# Tuning a nanobody against a Thoeris anti-defense 2-like protein

Our target is a Thoeris anti-defense 2-like domain-containing protein. The site spans strands and loops, mixing charged and hydrophobic side chains.

Here is the target: MNYGQAIEGMKRGGAARRTVGSLVRIVERGTPLEYIEIVEAGVGRKPYVPTVADQLAEDWQIAQAPVKVVAA

And here is our starting nanobody: QVQLVESGGGLVQAGGSLRLSCTASGYTGPFTAMAWYRQAPGKERELVAAINLYGRTNYADSVKGRFTISRDNTKNTVSLQMDSLKPEDTAVYYCNARGLPPYSSEYYNFWGQGTQVTVSS

Predicted complex (target, then binder):
């Protein structure tokens, strides 16, 4: 799927990745603090800044991660 | 075990300033957001200010322009600079941090024990 389809999938609670790439997901969704996070193996989690290659890519996939209710 | 420890509360005259600080320990990843809440006697706990990992902030209307939230991600510390304090700011202030483990959709939500802020006229 393309980048826009990956974004829509994440809005439905999924996580996204390219065939060779790190997992990205929307965090703090539905609040003013919302951002996209990238999970890099061995490095940790940081805000996602898409490259042009990411934005033009068509190898995006939605990972089958369960979405749970955010607890207070 | 995750612990949030607040400091900097106390008694101050109206128009004065305080700086609250909160340090988190025992969590291996960055928090997606850190925040300050407050609760006055007979009132519900309310959000005062929040900041995400990217540095975006959200303030209650009642504190905009007077309070400033900041965080130090290397120390897992969140601070609240409170200027132009009013008697209406009197409350217990609670530190809050939200974490989302890798490959999980379940947020952890952590709270401090609270610190008293009292603003006298």
């Amino acid at each position: 799927m393309n980048y826009g389809q990956a974004i829509e999938g994440m809005k439905r609670g999924g996580a996204a990745r390219r065939t060779v790439g790190s997992l990205v997901r929307i965090v703090e969704r539905g609040t003013p603090l919302e951002y996209i996070e990238i999970v890099e193996a061995g490095v940790g989690r940081k805000p996602y800044v898409p490259t042009v290659a990411d934005q033009l890519a068509e190898d995006w996939q939605i990972a089958q991660a369960p979405v749970k209710v955010v607890a207070a | 075990q995750v612990q949030l420890v607040e400091s900097g509360g106390g008694l101050v005259q109206a128009g004065g300033s305080l700086r609250l600080s909160c340090t988190a320990s025992g969590y291996t990843g960055p928090f997606t957001a850190m925040a300050w809440y407050r609760q006055a006697p007979g009132k519900e706990r309310e959000l005062v200010a929040a900041i995400n990992l990217y540095g975006r902030t959200n303030y209650a209307d009642s504190v905009k322009g007077r309070f400033t939230i900041s965080r130090d991600n290397t120390k897992n510390t969140v601070s609240l600079q409170m200027d132009s304090l009013k008697p209406e700011d009197t409350a217990v202030y609670y530190c809050n941090a939200r974490g989302l483990p890798p490959y999980s959709s379940e947020y952890y939500n952590f709270w401090g024990q609270g610190t008293q802020v009292t603003v006298s006229s």

Everything we say about structure and binding comes from computed predictions, not measurements. Numbering is sequential along each chain, with no antibody scheme.

Initially, the binder's CDR1 loop meets target V27, E28 and R45, CDR2 covers target P32, L33, Y35 and P47, and CDR3 reaches target R25, E28 and K68, among others. Each round mutates the best design so far, the parent sequence.

## Round 1: A50I

A50I is predicted to make the nanobody bind worse. In CDR2, A50 rests against target L33, and with isoleucine no reliable pose emerges. Perhaps the branched side chain lacks room, and we keep alanine.

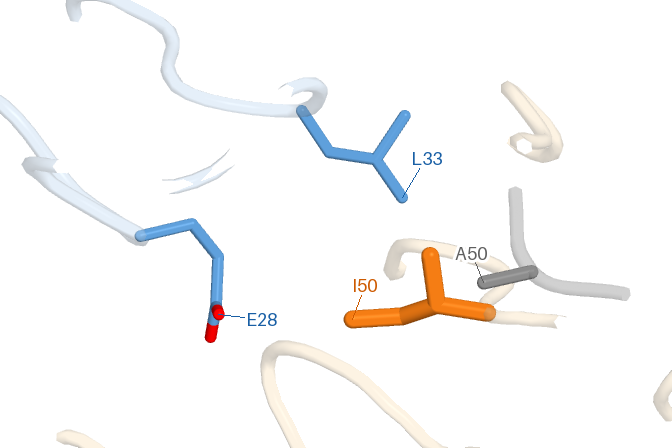
A50I beside target E28 and L33, with the old side chain gray, the new one orange and target residues blue. In every panel, a dashed line is a polar contact in that particular model; the text follows the consensus of the predictions, so the two can differ.

## Round 2: Y107M

Under Y107M, the modelled interaction is favoured. This CDR3 tyrosine hydrogen-bonds to the backbone of target E28. Methionine instead lies against target V69, while its backbone pairs with those of target K68 and V70. A flexible side chain may let the loop settle along that stretch. This becomes the parent sequence.

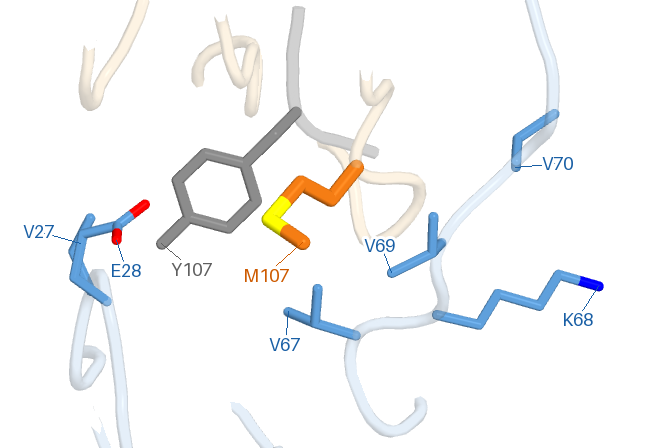
Y107M with target E28, K68, V69 and V70.

## Round 3: S104N/Y108M/N109W

The computed verdict on S104N/Y108M/N109W is sharply reduced binding. In the parent's CDR3, S104 has a backbone hydrogen bond with target R25, Y108 leans on target V70, and N109 only grazes the target. The variant cannot be placed confidently, and we cannot single out a culprit.

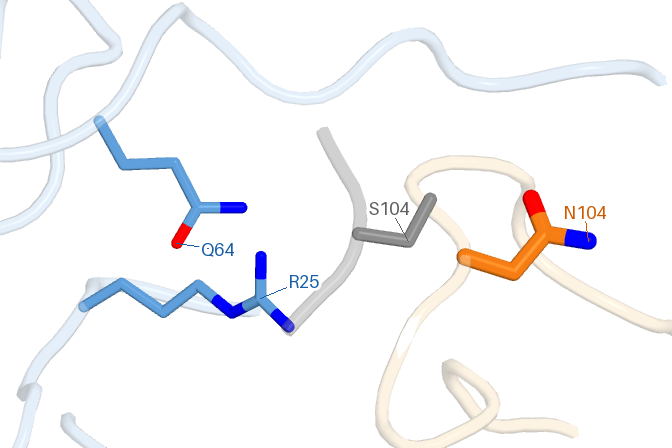
S104N with target R25 and Q64.

## Round 4: S105Y

With S105Y, the predicted complex seems more loosely bound. S105 in CDR3 pairs backbone to backbone with target K68. Tyrosine leaves the pose uncertain, possibly because its bulk disturbs that pairing, so serine stays.

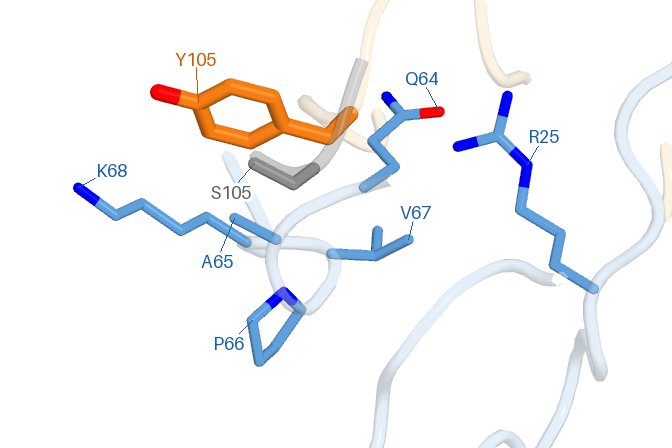
S105Y with target R25 and Q64 through K68.

## Round 5: Y54I/L100Q/Y103S

Y54I/L100Q/Y103S is predicted to make the nanobody bind better. In CDR2, isoleucine keeps tyrosine's contacts with target Y35 and P47 but drops K46. In CDR3, Q100 rests on target R45, giving up leucine's backbone hydrogen bond there and its contacts with target R25 and V67. S103 lets go of target V39 and Q64.

Elsewhere, binder L53 gains contact with target P47, and binder N109 pairs backbones with target A72. These mixed changes don't clearly explain the gain, but all three mutations carry forward.

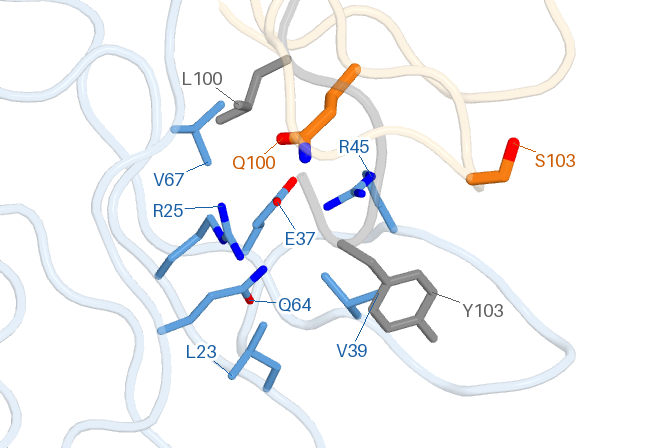
L100Q/Y103S with target R25, V39, R45, Q64 and V67.

## Round 6: G99D

Under G99D, we expect a more favourable interaction. The CDR3 glycine has no lasting contact, whereas aspartate forms a salt bridge with target R45. Nearby, binder Q100 trades target R45 for a backbone hydrogen bond with target R25, and binder P102 settles against both arginines. Charge pairing probably drives the gain, and D99 joins the parent sequence.

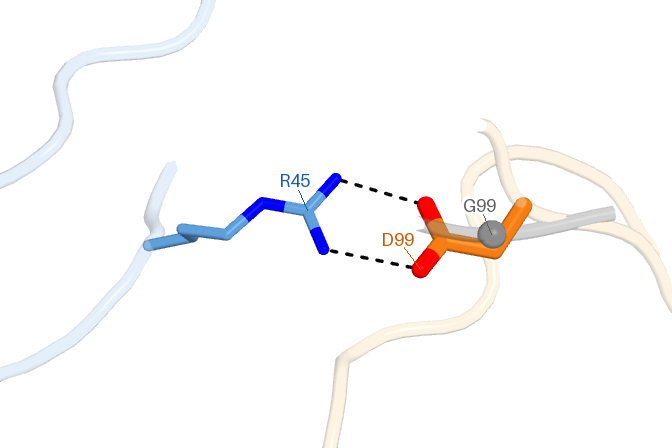
G99D with target R45.

## Round 7: I54Y/Q100P/M107Y

The verdict on I54Y/Q100P/M107Y is much weaker predicted binding. Y54 holds target P47 but loses Y35, and P100 keeps the backbone hydrogen bond with target R25. Where M107 now only skims target E28, tyrosine hydrogen-bonds to it. Binder P102, however, leaves target R25. Proline may constrain CDR3 unhelpfully, though nothing isolates it, and the parent sequence stands.

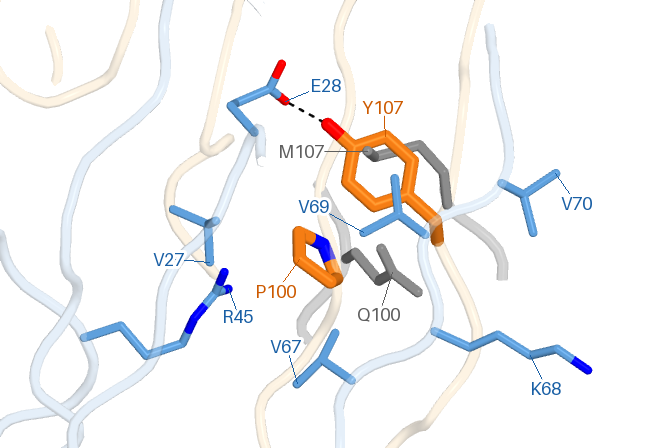
Q100P/M107Y with target V27, E28, R45 and V69.

## Round 8: N52T/L53Y/S104A

With N52T/L53Y/S104A, the modelled complex seems far looser. In CDR2, threonine still touches target L33 and Y35 but lacks asparagine's hydrogen bond to the L33 backbone. Y53 exchanges leucine's fit against target Y35 and P47 for glancing contacts, while position 104 contributes little contact either way. The CDR2 losses are plausible causes, and we keep none of these mutations.

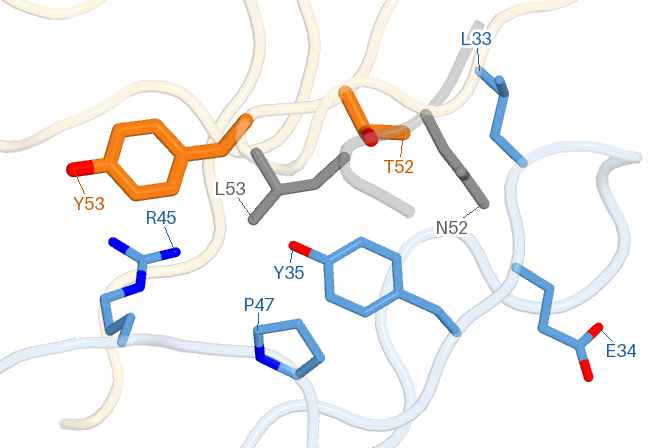
N52T/L53Y with target L33, Y35, R45 and P47.

## Round 9: N58G

N58G is expected to make the nanobody bind worse. N58 in CDR2 sits against target P32, while glycine merely brushes target L33. Losing that contact, or loosening the backbone, could explain the cost. Asparagine stays.

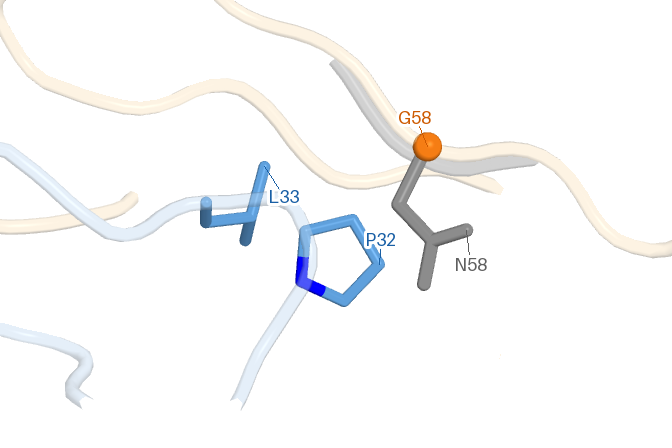
N58G with target P32 and L33.

## Round 10: N58E

Under N58E, the predicted interaction is essentially unaffected. Glutamate preserves the contact with target P32. Taken with glycine, this suggests that having a side chain here matters more than its charge. The parent sequence keeps N58.

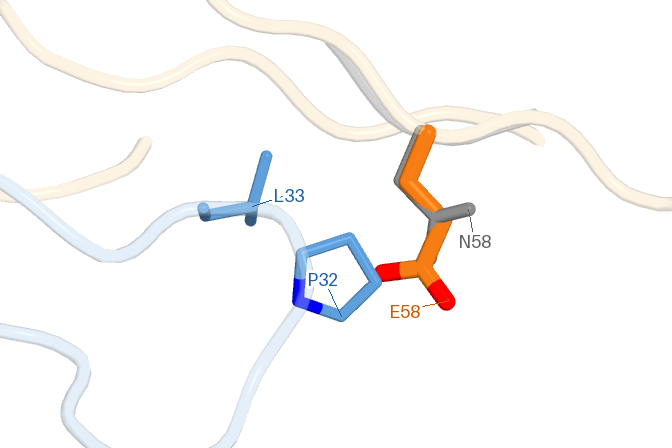
N58E with target P32 and L33.

## Round 11: L53M

The computed verdict on L53M is roughly unchanged binding. Both side chains cover target Y35 and P47, whose rings seem content with either similarly sized hydrophobic partner. We stay with leucine.

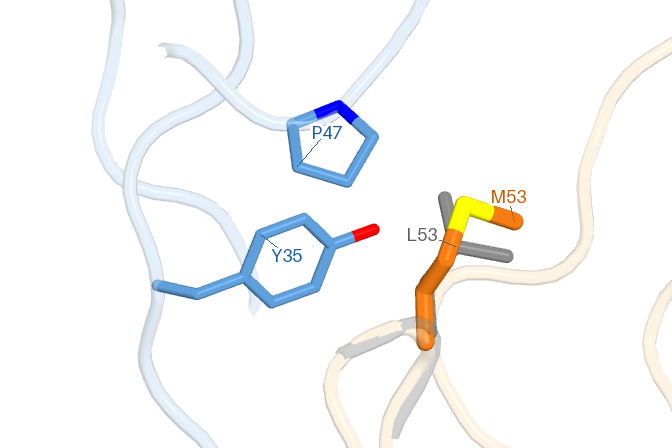
L53M with target Y35 and P47.

## Round 12: D99A

With D99A, the predicted complex seems much more loosely bound. The salt bridge to target R45 disappears, and new backbone hydrogen bonds from binder Q100 and P101 apparently cannot compensate. Aspartate outperforms both glycine and alanine, which points to its charge, and we retain it.

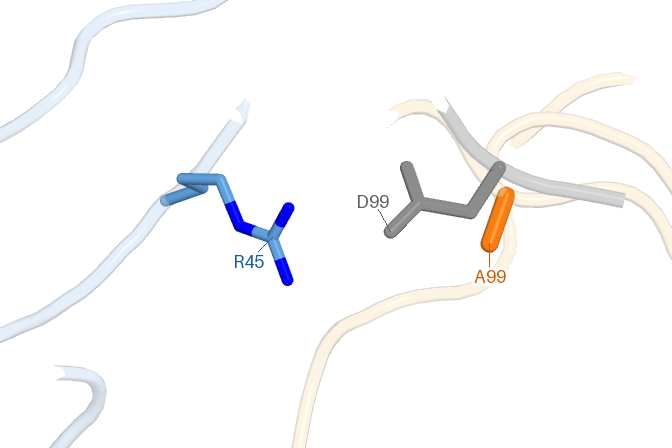
D99A with target R45.

## Round 13: R98S

R98S is predicted to weaken binding. In CDR3, R98 forms a salt bridge with target E28, which serine scarcely reaches. Binder T32 and A33 lose their hold on E28 too, so the arginine may organize a small network. It stays.

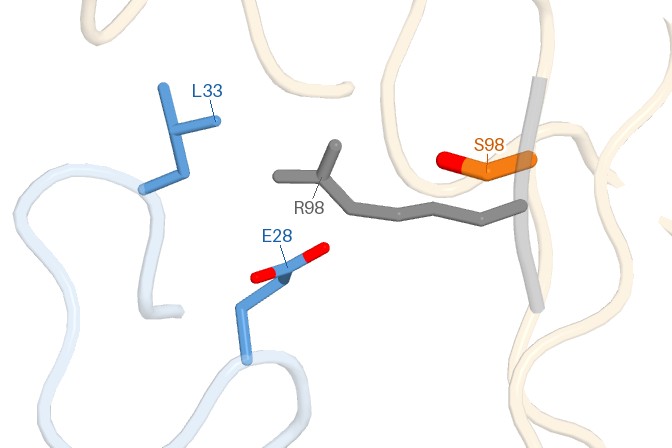
R98S with target E28 and L33.

## Round 14: T32K

Under T32K, the modelled interaction is strongly disfavoured. T32 in CDR1 nestles among target V27, E28 and Y35, hydrogen-bonding to E28. Lysine keeps the hydrophobic contacts but loses that bond and brings positive charge near target R25. Repulsion likely adds to the cost, and we keep threonine.

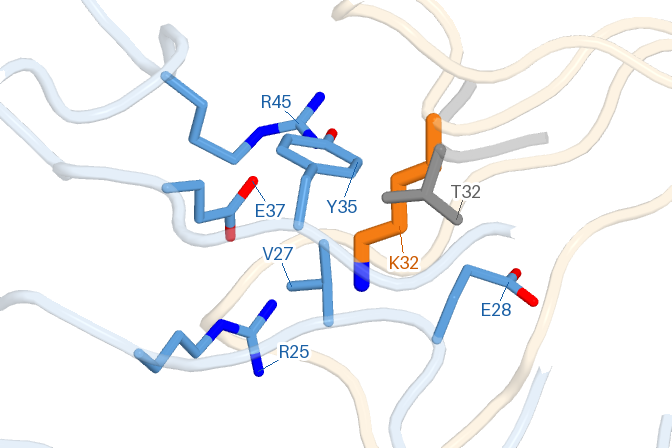
T32K with target R25, V27, E28 and Y35.

## Round 15: L53I/Q100P/M107Y

The verdict on L53I/Q100P/M107Y is greatly reduced predicted binding. I53 still covers target Y35 and P47. P100 swaps the backbone hydrogen bond with target R25 for contact with V27, and Y107 finds no stable partner. Binder T32 also loses its bond to target E28. Q100P/M107Y recurs from round 7, making that pair suspect, though unproven. The parent sequence is unchanged.

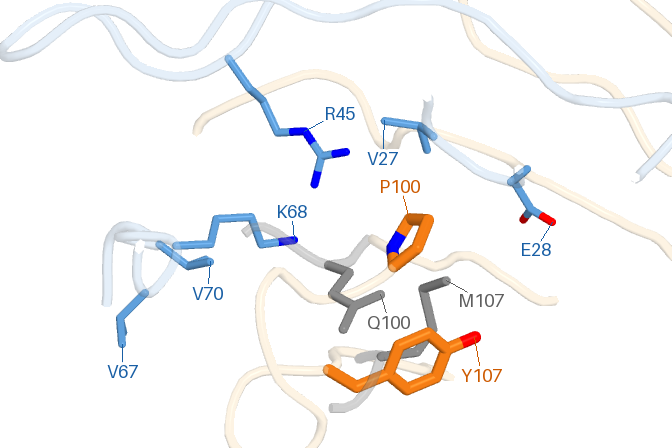
Q100P/M107Y with target V27, E28, R45 and V70.

## Round 16: R56F/R98N/P101W

With R56F/R98N/P101W, the computed complex seems far less tightly bound. In CDR2, phenylalanine cannot replace R56's hydrogen bonds to the backbone of target P32 and E34, and N98 forfeits the salt bridge to target E28. W101 lies against target R25, R45 and K68, where proline made little contact, and the pose shifts. Added bulk seemingly fails to repay the polar losses, so we discard the variant.

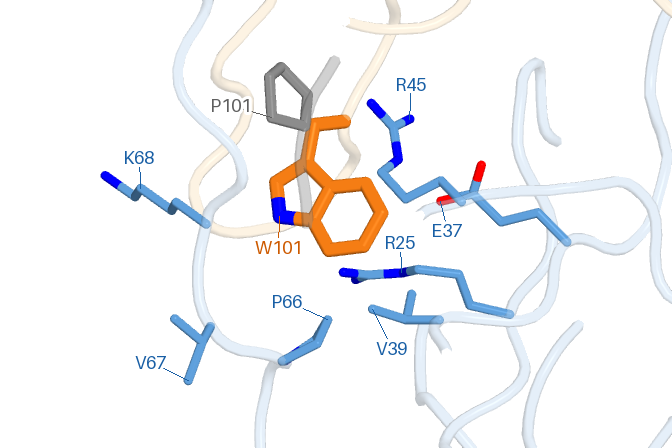
P101W with target R25, R45 and K68, the old binder laid onto the new pose.

## Round 17: T32Y

T32Y is predicted to make the nanobody bind far worse. No trustworthy pose remains. Threonine's niche among target V27, E28 and Y35 may be too small for tyrosine, which would fit the lysine result too. T32 stays.

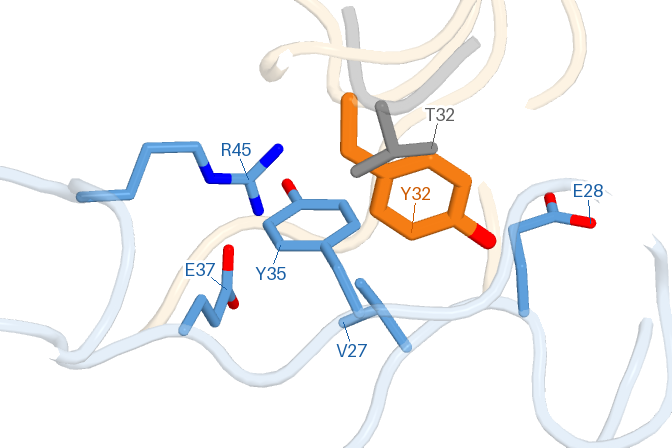
T32Y with target V27, E28 and Y35.

## Round 18: G29A/I54L/M107F

Under G29A/I54L/M107F, the predicted interaction is disfavoured. Position 29 in CDR1 still just grazes target R45, L54 retains target Y35 and P47, and F107 picks up target V70. Binder A50 loses target L33, but the contacts offer no clear cause. We keep the parent sequence.

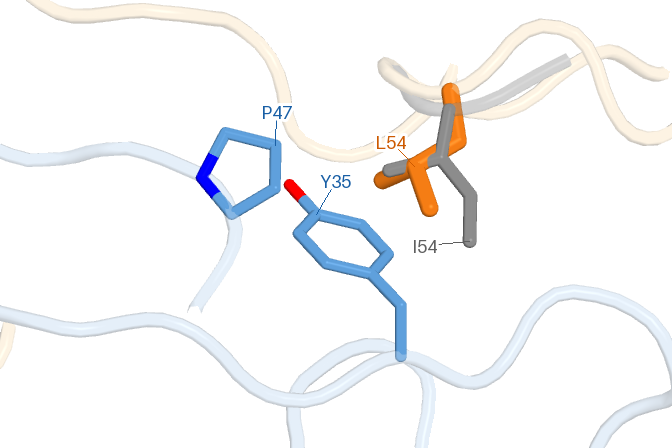
I54L with target Y35 and P47.

## Round 19: R98I

The computed verdict on R98I is severely reduced binding. Isoleucine cannot form the salt bridge with target E28, and again binder T32 loses its hydrogen bond and A33 its contact there. New contacts with target R45 apparently do not make up for this, so arginine stays.

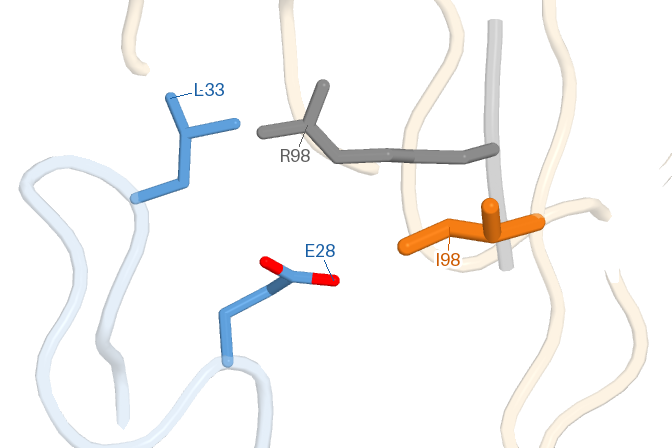
R98I with target E28 and L33.

## What this target wants

Our best design comes from round 6. It carries Y54I/G99D/L100Q/Y103S/Y107M and is predicted to bind far better than the start, with a confidently modelled interface.

Here is its sequence: QVQLVESGGGLVQAGGSLRLSCTASGYTGPFTAMAWYRQAPGKERELVAAINLIGRTNYADSVKGRFTISRDNTKNTVSLQMDSLKPEDTAVYYCNARDQPPSSSEMYNFWGQGTQVTVSS

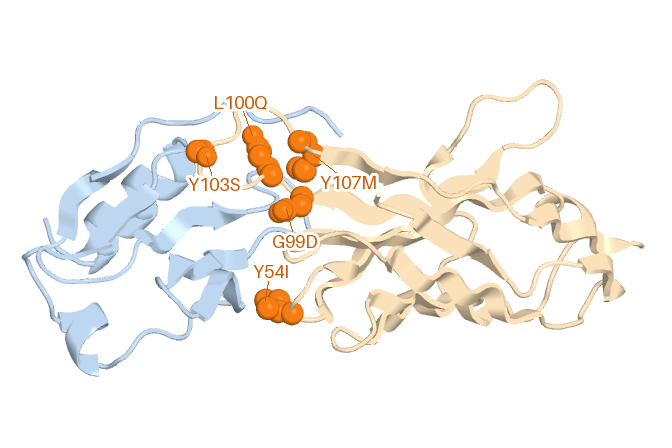
The final complex, target pale blue and binder pale orange, with side chains that differ from the start as orange spheres.

Above all, the predictions favour neighbouring opposite charges in CDR3: R98 for target E28, and D99 for target R45. In CDR1, they favour the small, hydrogen-bonding T32 beside that same glutamate.

In CDR2, they favour a small residue at 50 against target L33, medium-sized hydrophobic side chains at 53 and 54 over target Y35 and P47, and a side chain at 58 that reaches target P32. Binder N52 and R56 hydrogen-bond to the target's backbone, though their value is inferred only from combined mutations. Back in CDR3, Q100 and P102 engage target R25, and methionine is preferred to tyrosine at 107.

The predictions argue against removing either salt bridge, adding bulk at binder positions 32, 50 or 105, placing positive charge near target R25 and, more tentatively, combining Q100P with M107Y.